Substitutions in a minibinder against ComFB

The target was the late competence development protein ComFB from Planktothrix, or possibly one domain of it: MKNIQQNEPVYGFRNAMEELALEELERQLQNLPPELVQSINQIDVITYALNRLPPLYASTEEGYQWQQQQARKSMKGFIYRMIKLSIKVSQRQGKVFSIPLKVSQQLIGQDLKFLSENS

The starting binder was an 80-residue miniprotein: MEREKRLFKIAKRIKKLGLEAGDFRAFNRMTDDELEAFVVLLDELEEHGKTFKELAEIAKDYGENYPDVYNEFMRRFRRR

Predicted complex (target, then binder):
Amino acid sequence: MKNIQQNEPVYGFRNAMEELALEELERQLQNLPPELVQSINQIDVITYALNRLPPLYASTEEGYQWQQQQARKSMKGFIYRMIKLSIKVSQRQGKVFSIPLKVSQQLIGQDLKFLSENS
Amino acid sequence: MEREKRLFKIAKRIKKLGLEAGDFRAFNRMTDDELEAFVVLLDELEEHGKTFKELAEIAKDYGENYPDVYNEFMRRFRRR
Repeated sequence: MKNIQQNEPVYGFRNAMEELALEELERQLQNLPPELVQSINQIDVITYALNRLPPLYASTEEGYQWQQQQARKSMKGFIYRMIKLSIKVSQRQGKVFSIPLKVSQQLIGQDLKFLSENS
Repeated sequence: MEREKRLFKIAKRIKKLGLEAGDFRAFNRMTDDELEAFVVLLDELEEHGKTFKELAEIAKDYGENYPDVYNEFMRRFRRR
């Protein structure tokens, strides 16, 4: 065998709620005027919602699929209403801090520094 | 001032929906986020024509994160 990768599996864990919340956010944004969509900080919306939705962490593919399946059956309304609320909250208050987190941001090619370097 | 306008709009919607006007002191203790959550519940009433059981289940979604919203909604809806 020429290439012996370490046969250690790549272990991961994910919150299955993240995909469900993002799907619902995308759906609701499609029903809004484009001008309003441009004014919405989608990262703020999703982070507000995820902090208030039940975490559905899974460590296996089977567990992840199970969590999503159960949530689609029983939590669709809750996710809908939390995303709707999160959009409304975002529209009313606006974001005060503007330095995106490096790991969770898809800013146009920007990398974040620690805030203490920018004070 | 802005908060008073929000409370006035909420009171008008409660009246239009035929719910008890009730004691607005509980709304004064709510955070701005709780007021928005209450608005979402009012939207559900207006959009879907749900039964009391369905609305009670919907309001439970807010029970852990926004307990004042759940309690105040249930007080007004049950008393009808």

All structures and binding outcomes here came from computation, and none was measured.

1. The first candidate combined D33E and D61M, and it came out far behind the starting design in the prediction. On the binder's third helix, Asp33 had hydrogen-bonded to the target's Tyr48. On the fourth, Asp61 had touched the target's Phe78 and formed a salt bridge with Arg81. With one acid lengthened and the other removed, the binder could not be placed reliably, and either change might have been responsible. The starting design remained the incumbent.

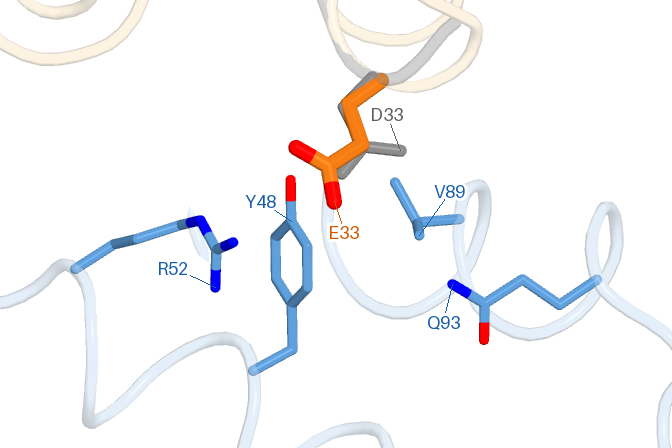
D33E beside the target's Tyr48, Arg52 and Val89, with the old side chain in gray, the new one in orange and target residues in blue. Each close-up shows one of several predicted models, with close polar atoms joined by dashes; the text goes by what most predictions agree on, which may be fewer bonds.

2. H48E and N65R together gave a better predicted binder, which became the incumbent. Binder position 48, on helix 3, had no stable contact before or after. On helix 4, Asn65 had hydrogen-bonded to the backbone of the target's Arg52; Arg65 gave up that bond but lay against Arg52, Phe78 and Met82. The binder's Asp33 also gained a salt bridge to Arg52. Arginine's long reach may have helped cover the hydrophobic patch, and the added acid may have suited this basic surface, but the substitutions were not tested separately.

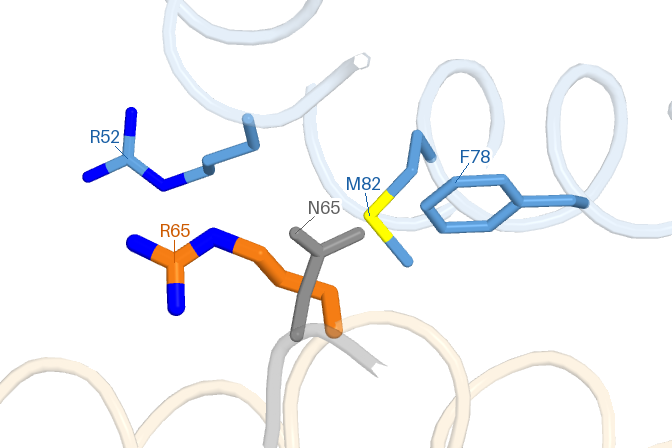
N65R with the target's Arg52, Phe78 and Met82.

3. With Y62L, predicted affinity fell sharply, and the incumbent stayed. The binder's Tyr62, on helix 4, had rested against the target's Arg81 and Met82. Leucine kept a hydrophobic side chain there but lacked the flat ring and its hydroxyl, and no dependable binding arrangement emerged.

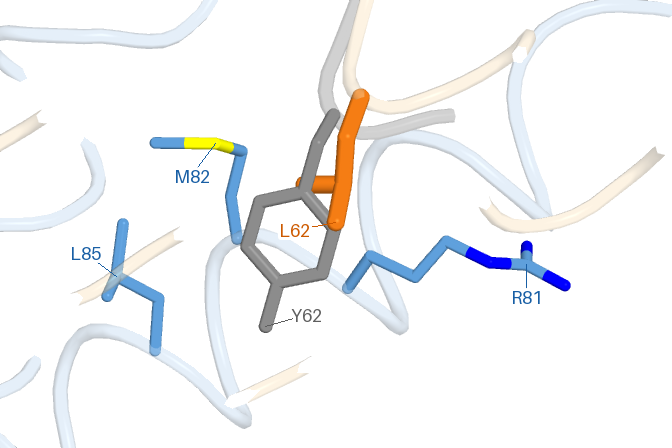
Y62L with the target's Arg81, Met82 and Leu85.

4. D61E made a much poorer predicted binder and was dropped. The binder's Asp61 had sat close to the target's Gly77 while pairing with Arg81. Glutamate preserved the charge, yet the modelled complex became uncertain. Next to a glycine, where helices can approach closely, there may have been no room for a longer side chain.

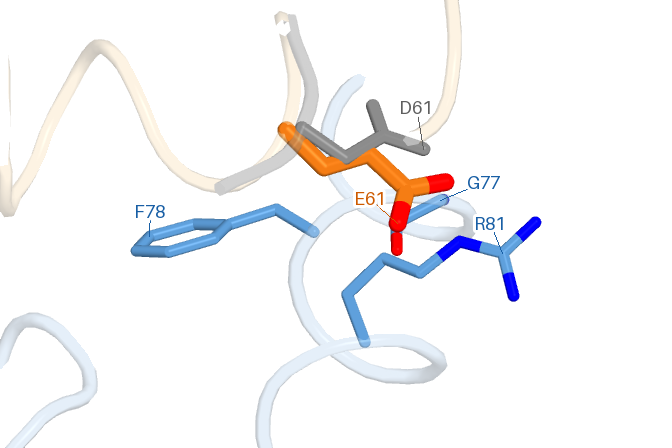
D61E with the target's Gly77, Phe78 and Arg81.

5. Y62F finished far behind the incumbent in the prediction. Phenylalanine retained the ring that had lain against the target's Arg81 and Met82, but the binder no longer had a well-defined position. The hydroxyl seemed to matter, although Tyr62 had shown no hydrogen bond to the target that would explain why.

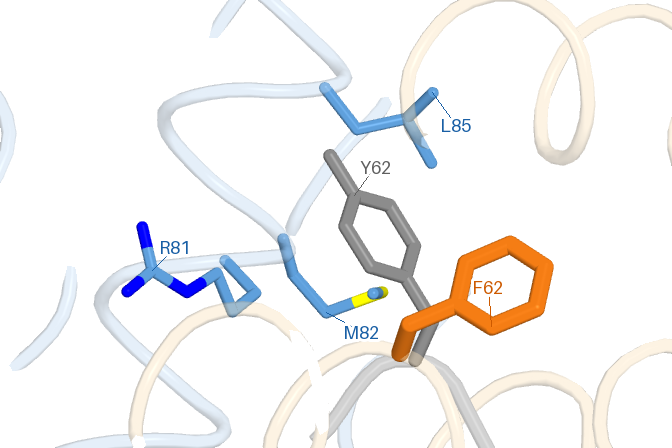
Y62F with the target's Arg81, Met82 and Leu85.

6. Predicted affinity dropped steeply with E36L, which was set aside. The binder's Glu36, on helix 3, had both touched the target's Val89 and formed a salt bridge with Arg92. Leucine could in principle supply the first contact but not the second, so losing the charge pair may explain why the model found no convincing fit.

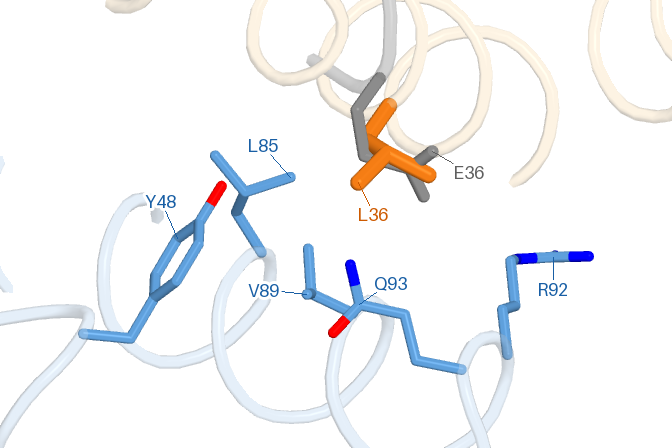
E36L with the target's Val89 and Arg92.

7. The candidate carrying R65D came out far behind in the prediction and was not kept. The binder's Arg65 had stretched across the target's Arg52, Phe78 and Met82; with aspartate, the placement was unreliable. An acid might seem a natural partner for Arg52, but such a short one probably could not cover the nonpolar residues beside it.

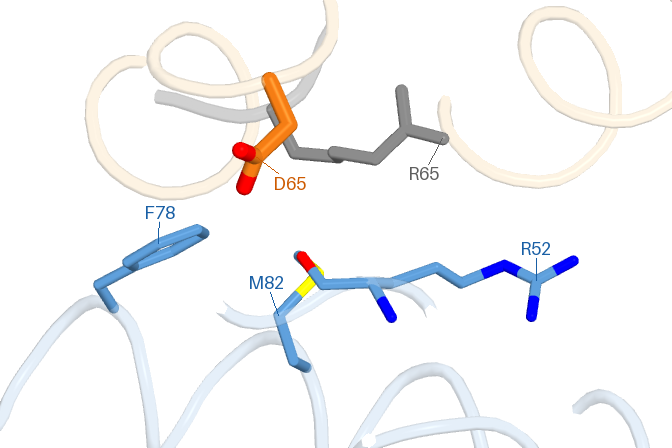
R65D with the target's Arg52, Phe78 and Met82.

8. A37E lowered predicted affinity by a wide margin, leaving the incumbent in place. The methyl group of the binder's Ala37, on helix 3, had nestled against the target's Leu85. Glutamate brought both bulk and charge to that nonpolar contact, either of which could have accounted for the unresolved complex.

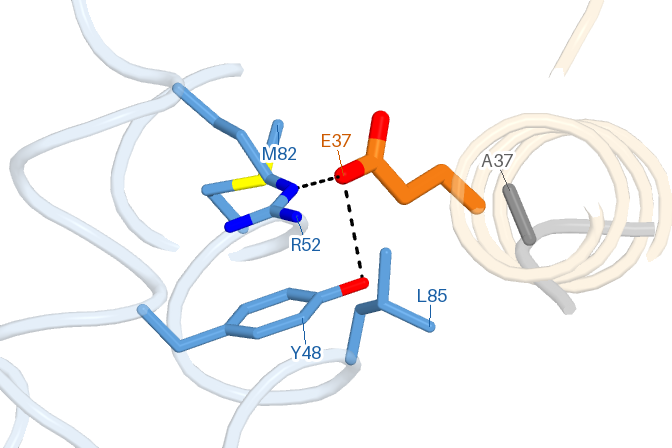
A37E with the target's Tyr48, Arg52, Met82 and Leu85.

9. Pairing E36N with I58V produced a far poorer predicted binder, and neither was retained. Asparagine lacked the charge with which the binder's Glu36 had engaged the target's Arg92, while valine shortened the helix 4 side chain that had leaned on Arg81. No trustworthy arrangement was found. The result agreed with E36L, though the valine's share remained unknown.

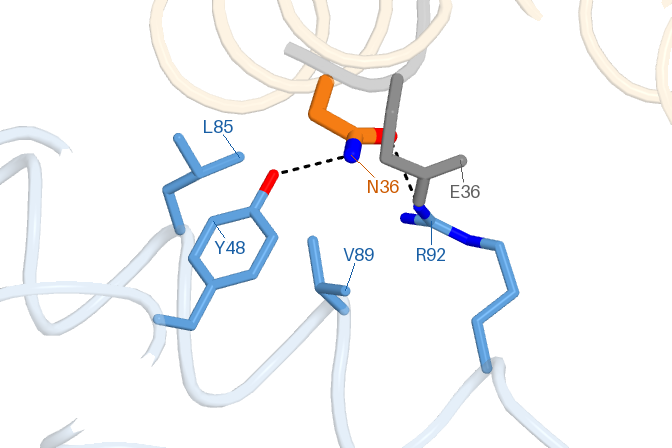
E36N with the target's Leu85, Val89 and Arg92.

10. E47L left the candidate far behind in the prediction, so the incumbent stood. The binder's Glu47, on helix 3, had formed salt bridges with the target's Lys84 and Lys88. Leucine offered those charged groups no partner, a likely reason the binder's placement became doubtful.

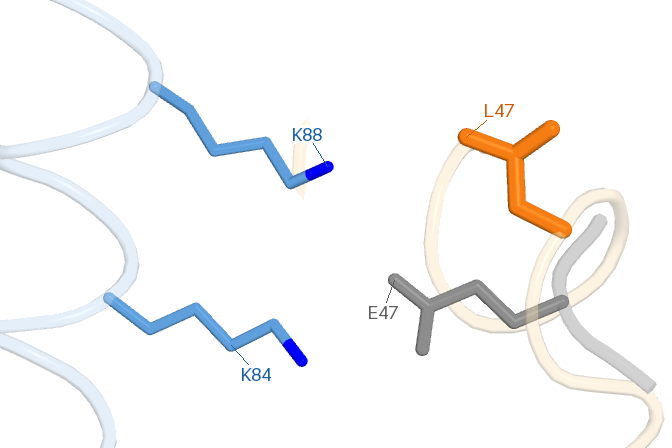
E47L with the target's Lys84 and Lys88.

11. When A37T and D61N were made together, predicted affinity fell a long way, and both were discarded. Threonine added a branched side chain where the binder's Ala37 had met the target's Leu85. Asparagine kept roughly the shape of the binder's Asp61 but could not form its salt bridge with Arg81. The complex was poorly defined, and the two effects could not be separated.

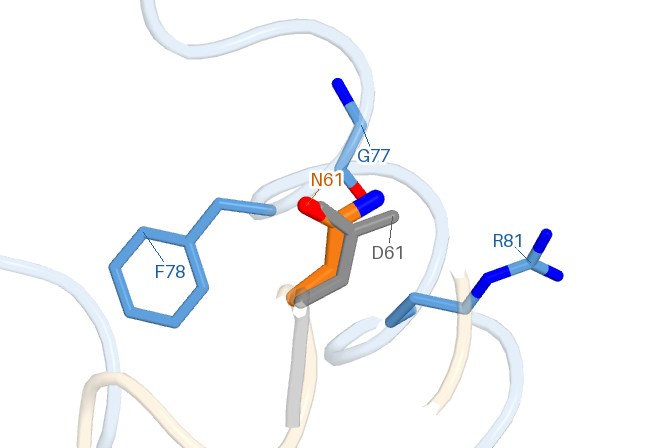
D61N with the target's Gly77, Phe78 and Arg81.

12. A37L was a much poorer predicted binder than the incumbent, which stayed. Leucine was chemically suited to the target's Leu85, yet the model could not settle on a complex. Since charged, polar and hydrophobic replacements for the binder's Ala37 had all appeared in losing candidates, limited space was the simplest inference.

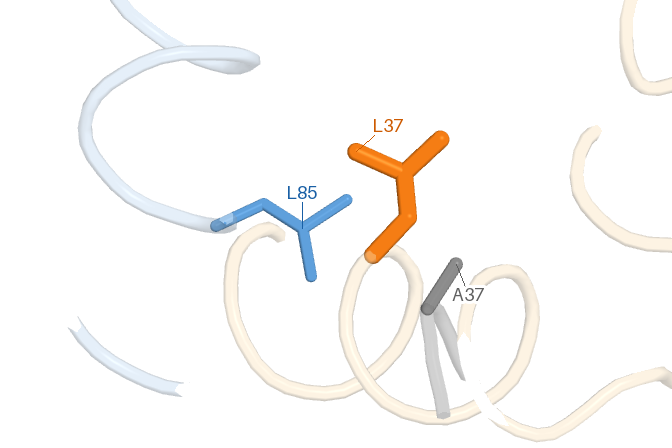
A37L with the target's Leu85.

13. D43E came out ahead in the prediction and became the incumbent. On helix 3, the binder's Asp43 had only grazed the target's Lys88, whereas Glu43 formed a salt bridge with Arg92. The extra methylene apparently brought the charge within reach. The gain came even though the binder's Ala37 lost contact with Leu85, its Glu47 lost the bridge to Lys84, and its Lys9 ended up near the similarly charged Arg92.

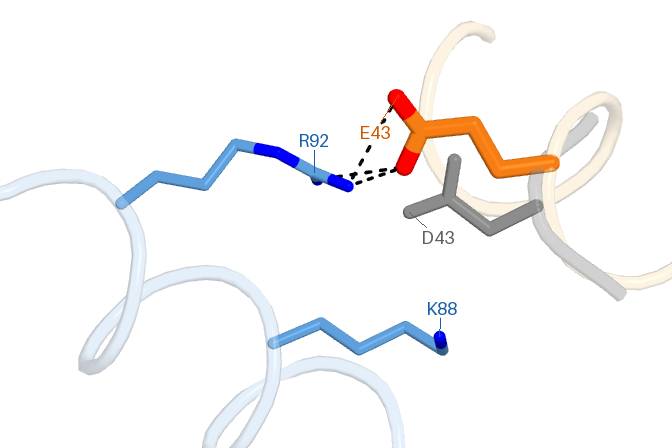
D43E with the target's Lys88 and Arg92.

14. The combination of V40E and R65K sent predicted affinity sharply down and was not carried forward. The binder's Val40, on helix 3, had sat against the target's Leu85 and Lys88, so glutamate put a charge beside a hydrophobic residue. Lysine kept the charge of the binder's Arg65 but lacked its broad, flat tip for covering Phe78 and Met82. Either could have caused the uncertain placement.

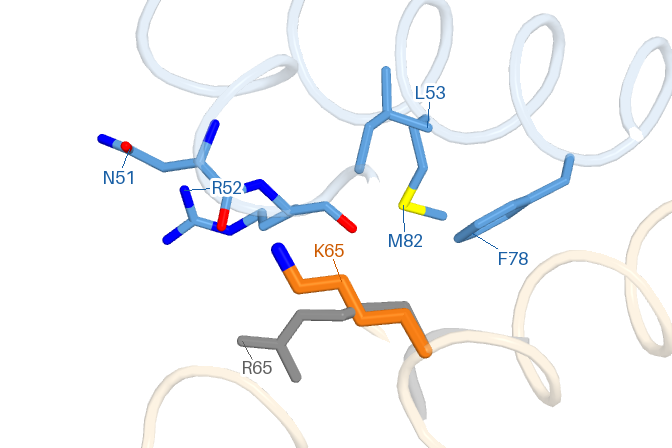
R65K with the target's Arg52, Phe78 and Met82.

15. V40Y fell far behind in the prediction, and the incumbent held. The binder's Tyr40 kept valine's contacts with the target's Leu85 and Lys88 and extended to Val89 and Arg92. Elsewhere, however, the binder's Glu48 lost a salt bridge it had acquired with Lys84, Glu64 left Phe78, and Arg65 left Arg52. The binder's Arg13 also came near the positive Arg92. The bulky ring seemed to gain local contact by disturbing the wider fit.

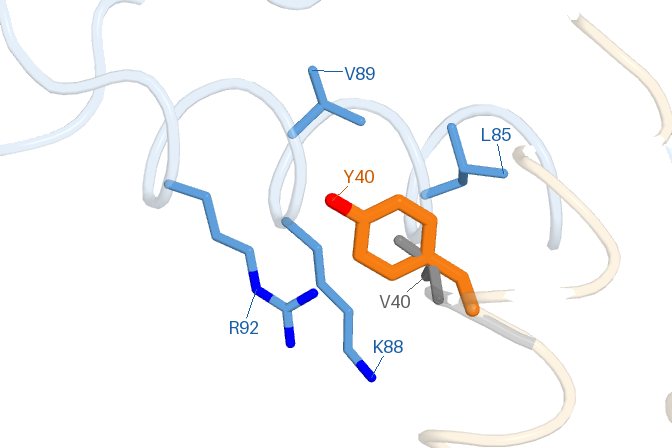
V40Y with the target's Leu85, Lys88, Val89 and Arg92.

16. D33S with Y62F yielded a far poorer predicted binder, and both were dropped. The binder's Asp33 had hydrogen-bonded to the target's Tyr48 and paired with Arg52, a salt bridge that serine could not make. Its Tyr62 had been touching Arg81 and Leu85. The complex was again unreliable, but Y62F had already lost on its own, so this said little about serine.

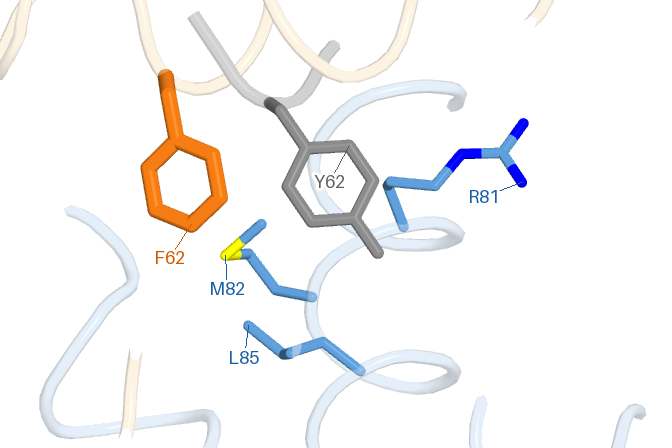
Y62F with the target's Arg81, Met82 and Leu85.

17. After E48Y, predicted affinity was much lower, and the incumbent was unchanged. The binder's Glu48 had by then been pairing with the target's Lys84. Tyrosine removed the charge, and the binder found no clear position. This suggested that the acid had become useful, despite making no lasting contact when first introduced.

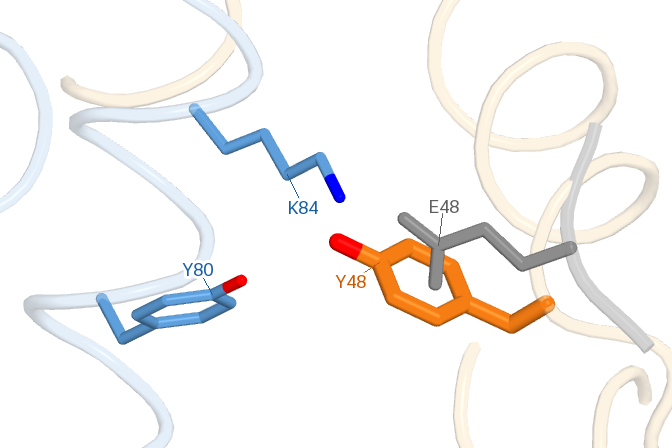
E48Y with the target's Tyr80 and Lys84.

18. Predicted affinity rose with E44D, and this candidate took over as the incumbent. The binder's Glu44, on helix 3, had formed a salt bridge with the target's Arg81 and merely lain against Lys84 and Lys88. Asp44 paired with Arg81, Lys84 and Lys88 alike. Nearby, the binder's Glu43 gained a bridge to Lys88, Glu47 to Lys84 and Glu48 to Arg81, although Asp61 lost its bridge to Arg81. The shorter acid probably let the charged side chains mesh more closely.

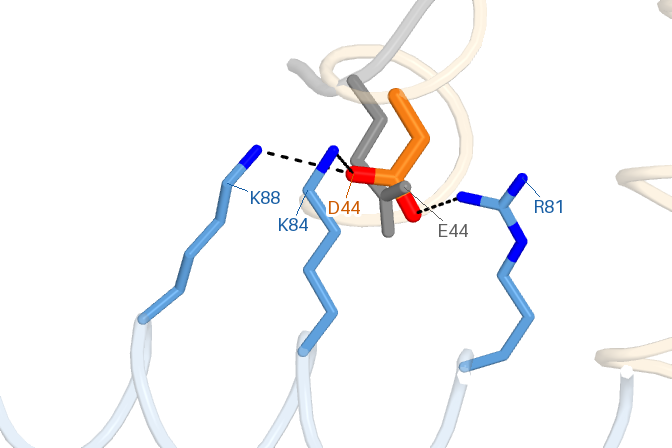
E44D with the target's Arg81, Lys84 and Lys88.

19. Y62W came out far behind in the prediction and was not adopted. Tryptophan put a larger ring where the binder's Tyr62 had met the target's Arg81 and Met82, and no credible complex resulted. Together with the leucine and phenylalanine results, this suggested a need for tyrosine's particular shape and hydroxyl.

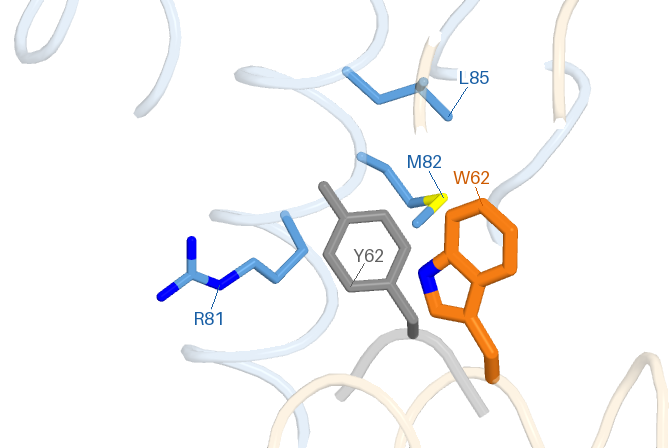
Y62W with the target's Arg81, Met82 and Leu85.

The best design overall was candidate 18, which carried D43E, E44D, H48E and N65R. It was a far better predicted binder than the start, with a confidently modelled interface: MEREKRLFKIAKRIKKLGLEAGDFRAFNRMTDDELEAFVVLLEDLEEEGKTFKELAEIAKDYGERYPDVYNEFMRRFRRR

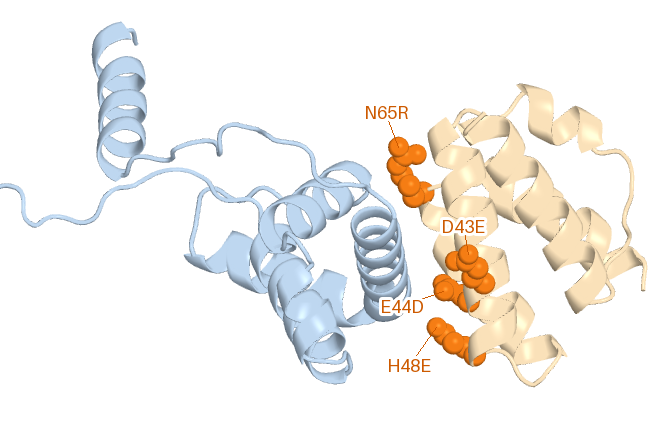
The whole final complex, with the target in pale blue, the binder in pale orange and the side chains that differ from the start as orange spheres.

The predictions favored a binder that met the target's basic residues, Arg81, Lys84, Lys88 and Arg92, with acids at positions 36, 43, 44, 47 and 48 of helix 3. Length mattered as well as charge: glutamate did better at 43 and aspartate at 44. The binder's Asp33 extended this acidic face to the target's Tyr48 and Arg52. Among the acids, small nonpolar side chains were preferred near the target's Leu85, with alanine at 37 and valine at 40.

Around helix 4, the predictions favored close fit: a short aspartate at 61 beside the target's Gly77, tyrosine at 62 against Arg81 and Met82, and a long arginine at 65 across Arg52, Phe78 and Met82. The binder's Ile58, Glu64 and Tyr66 completed that surface, though none was varied alone. The changes to avoid, by these predictions, were swapping interface acids for hydrophobic residues, adding bulk at 37, 40 or 61, putting a short acid at 65, and replacing Tyr62, even with another aromatic residue.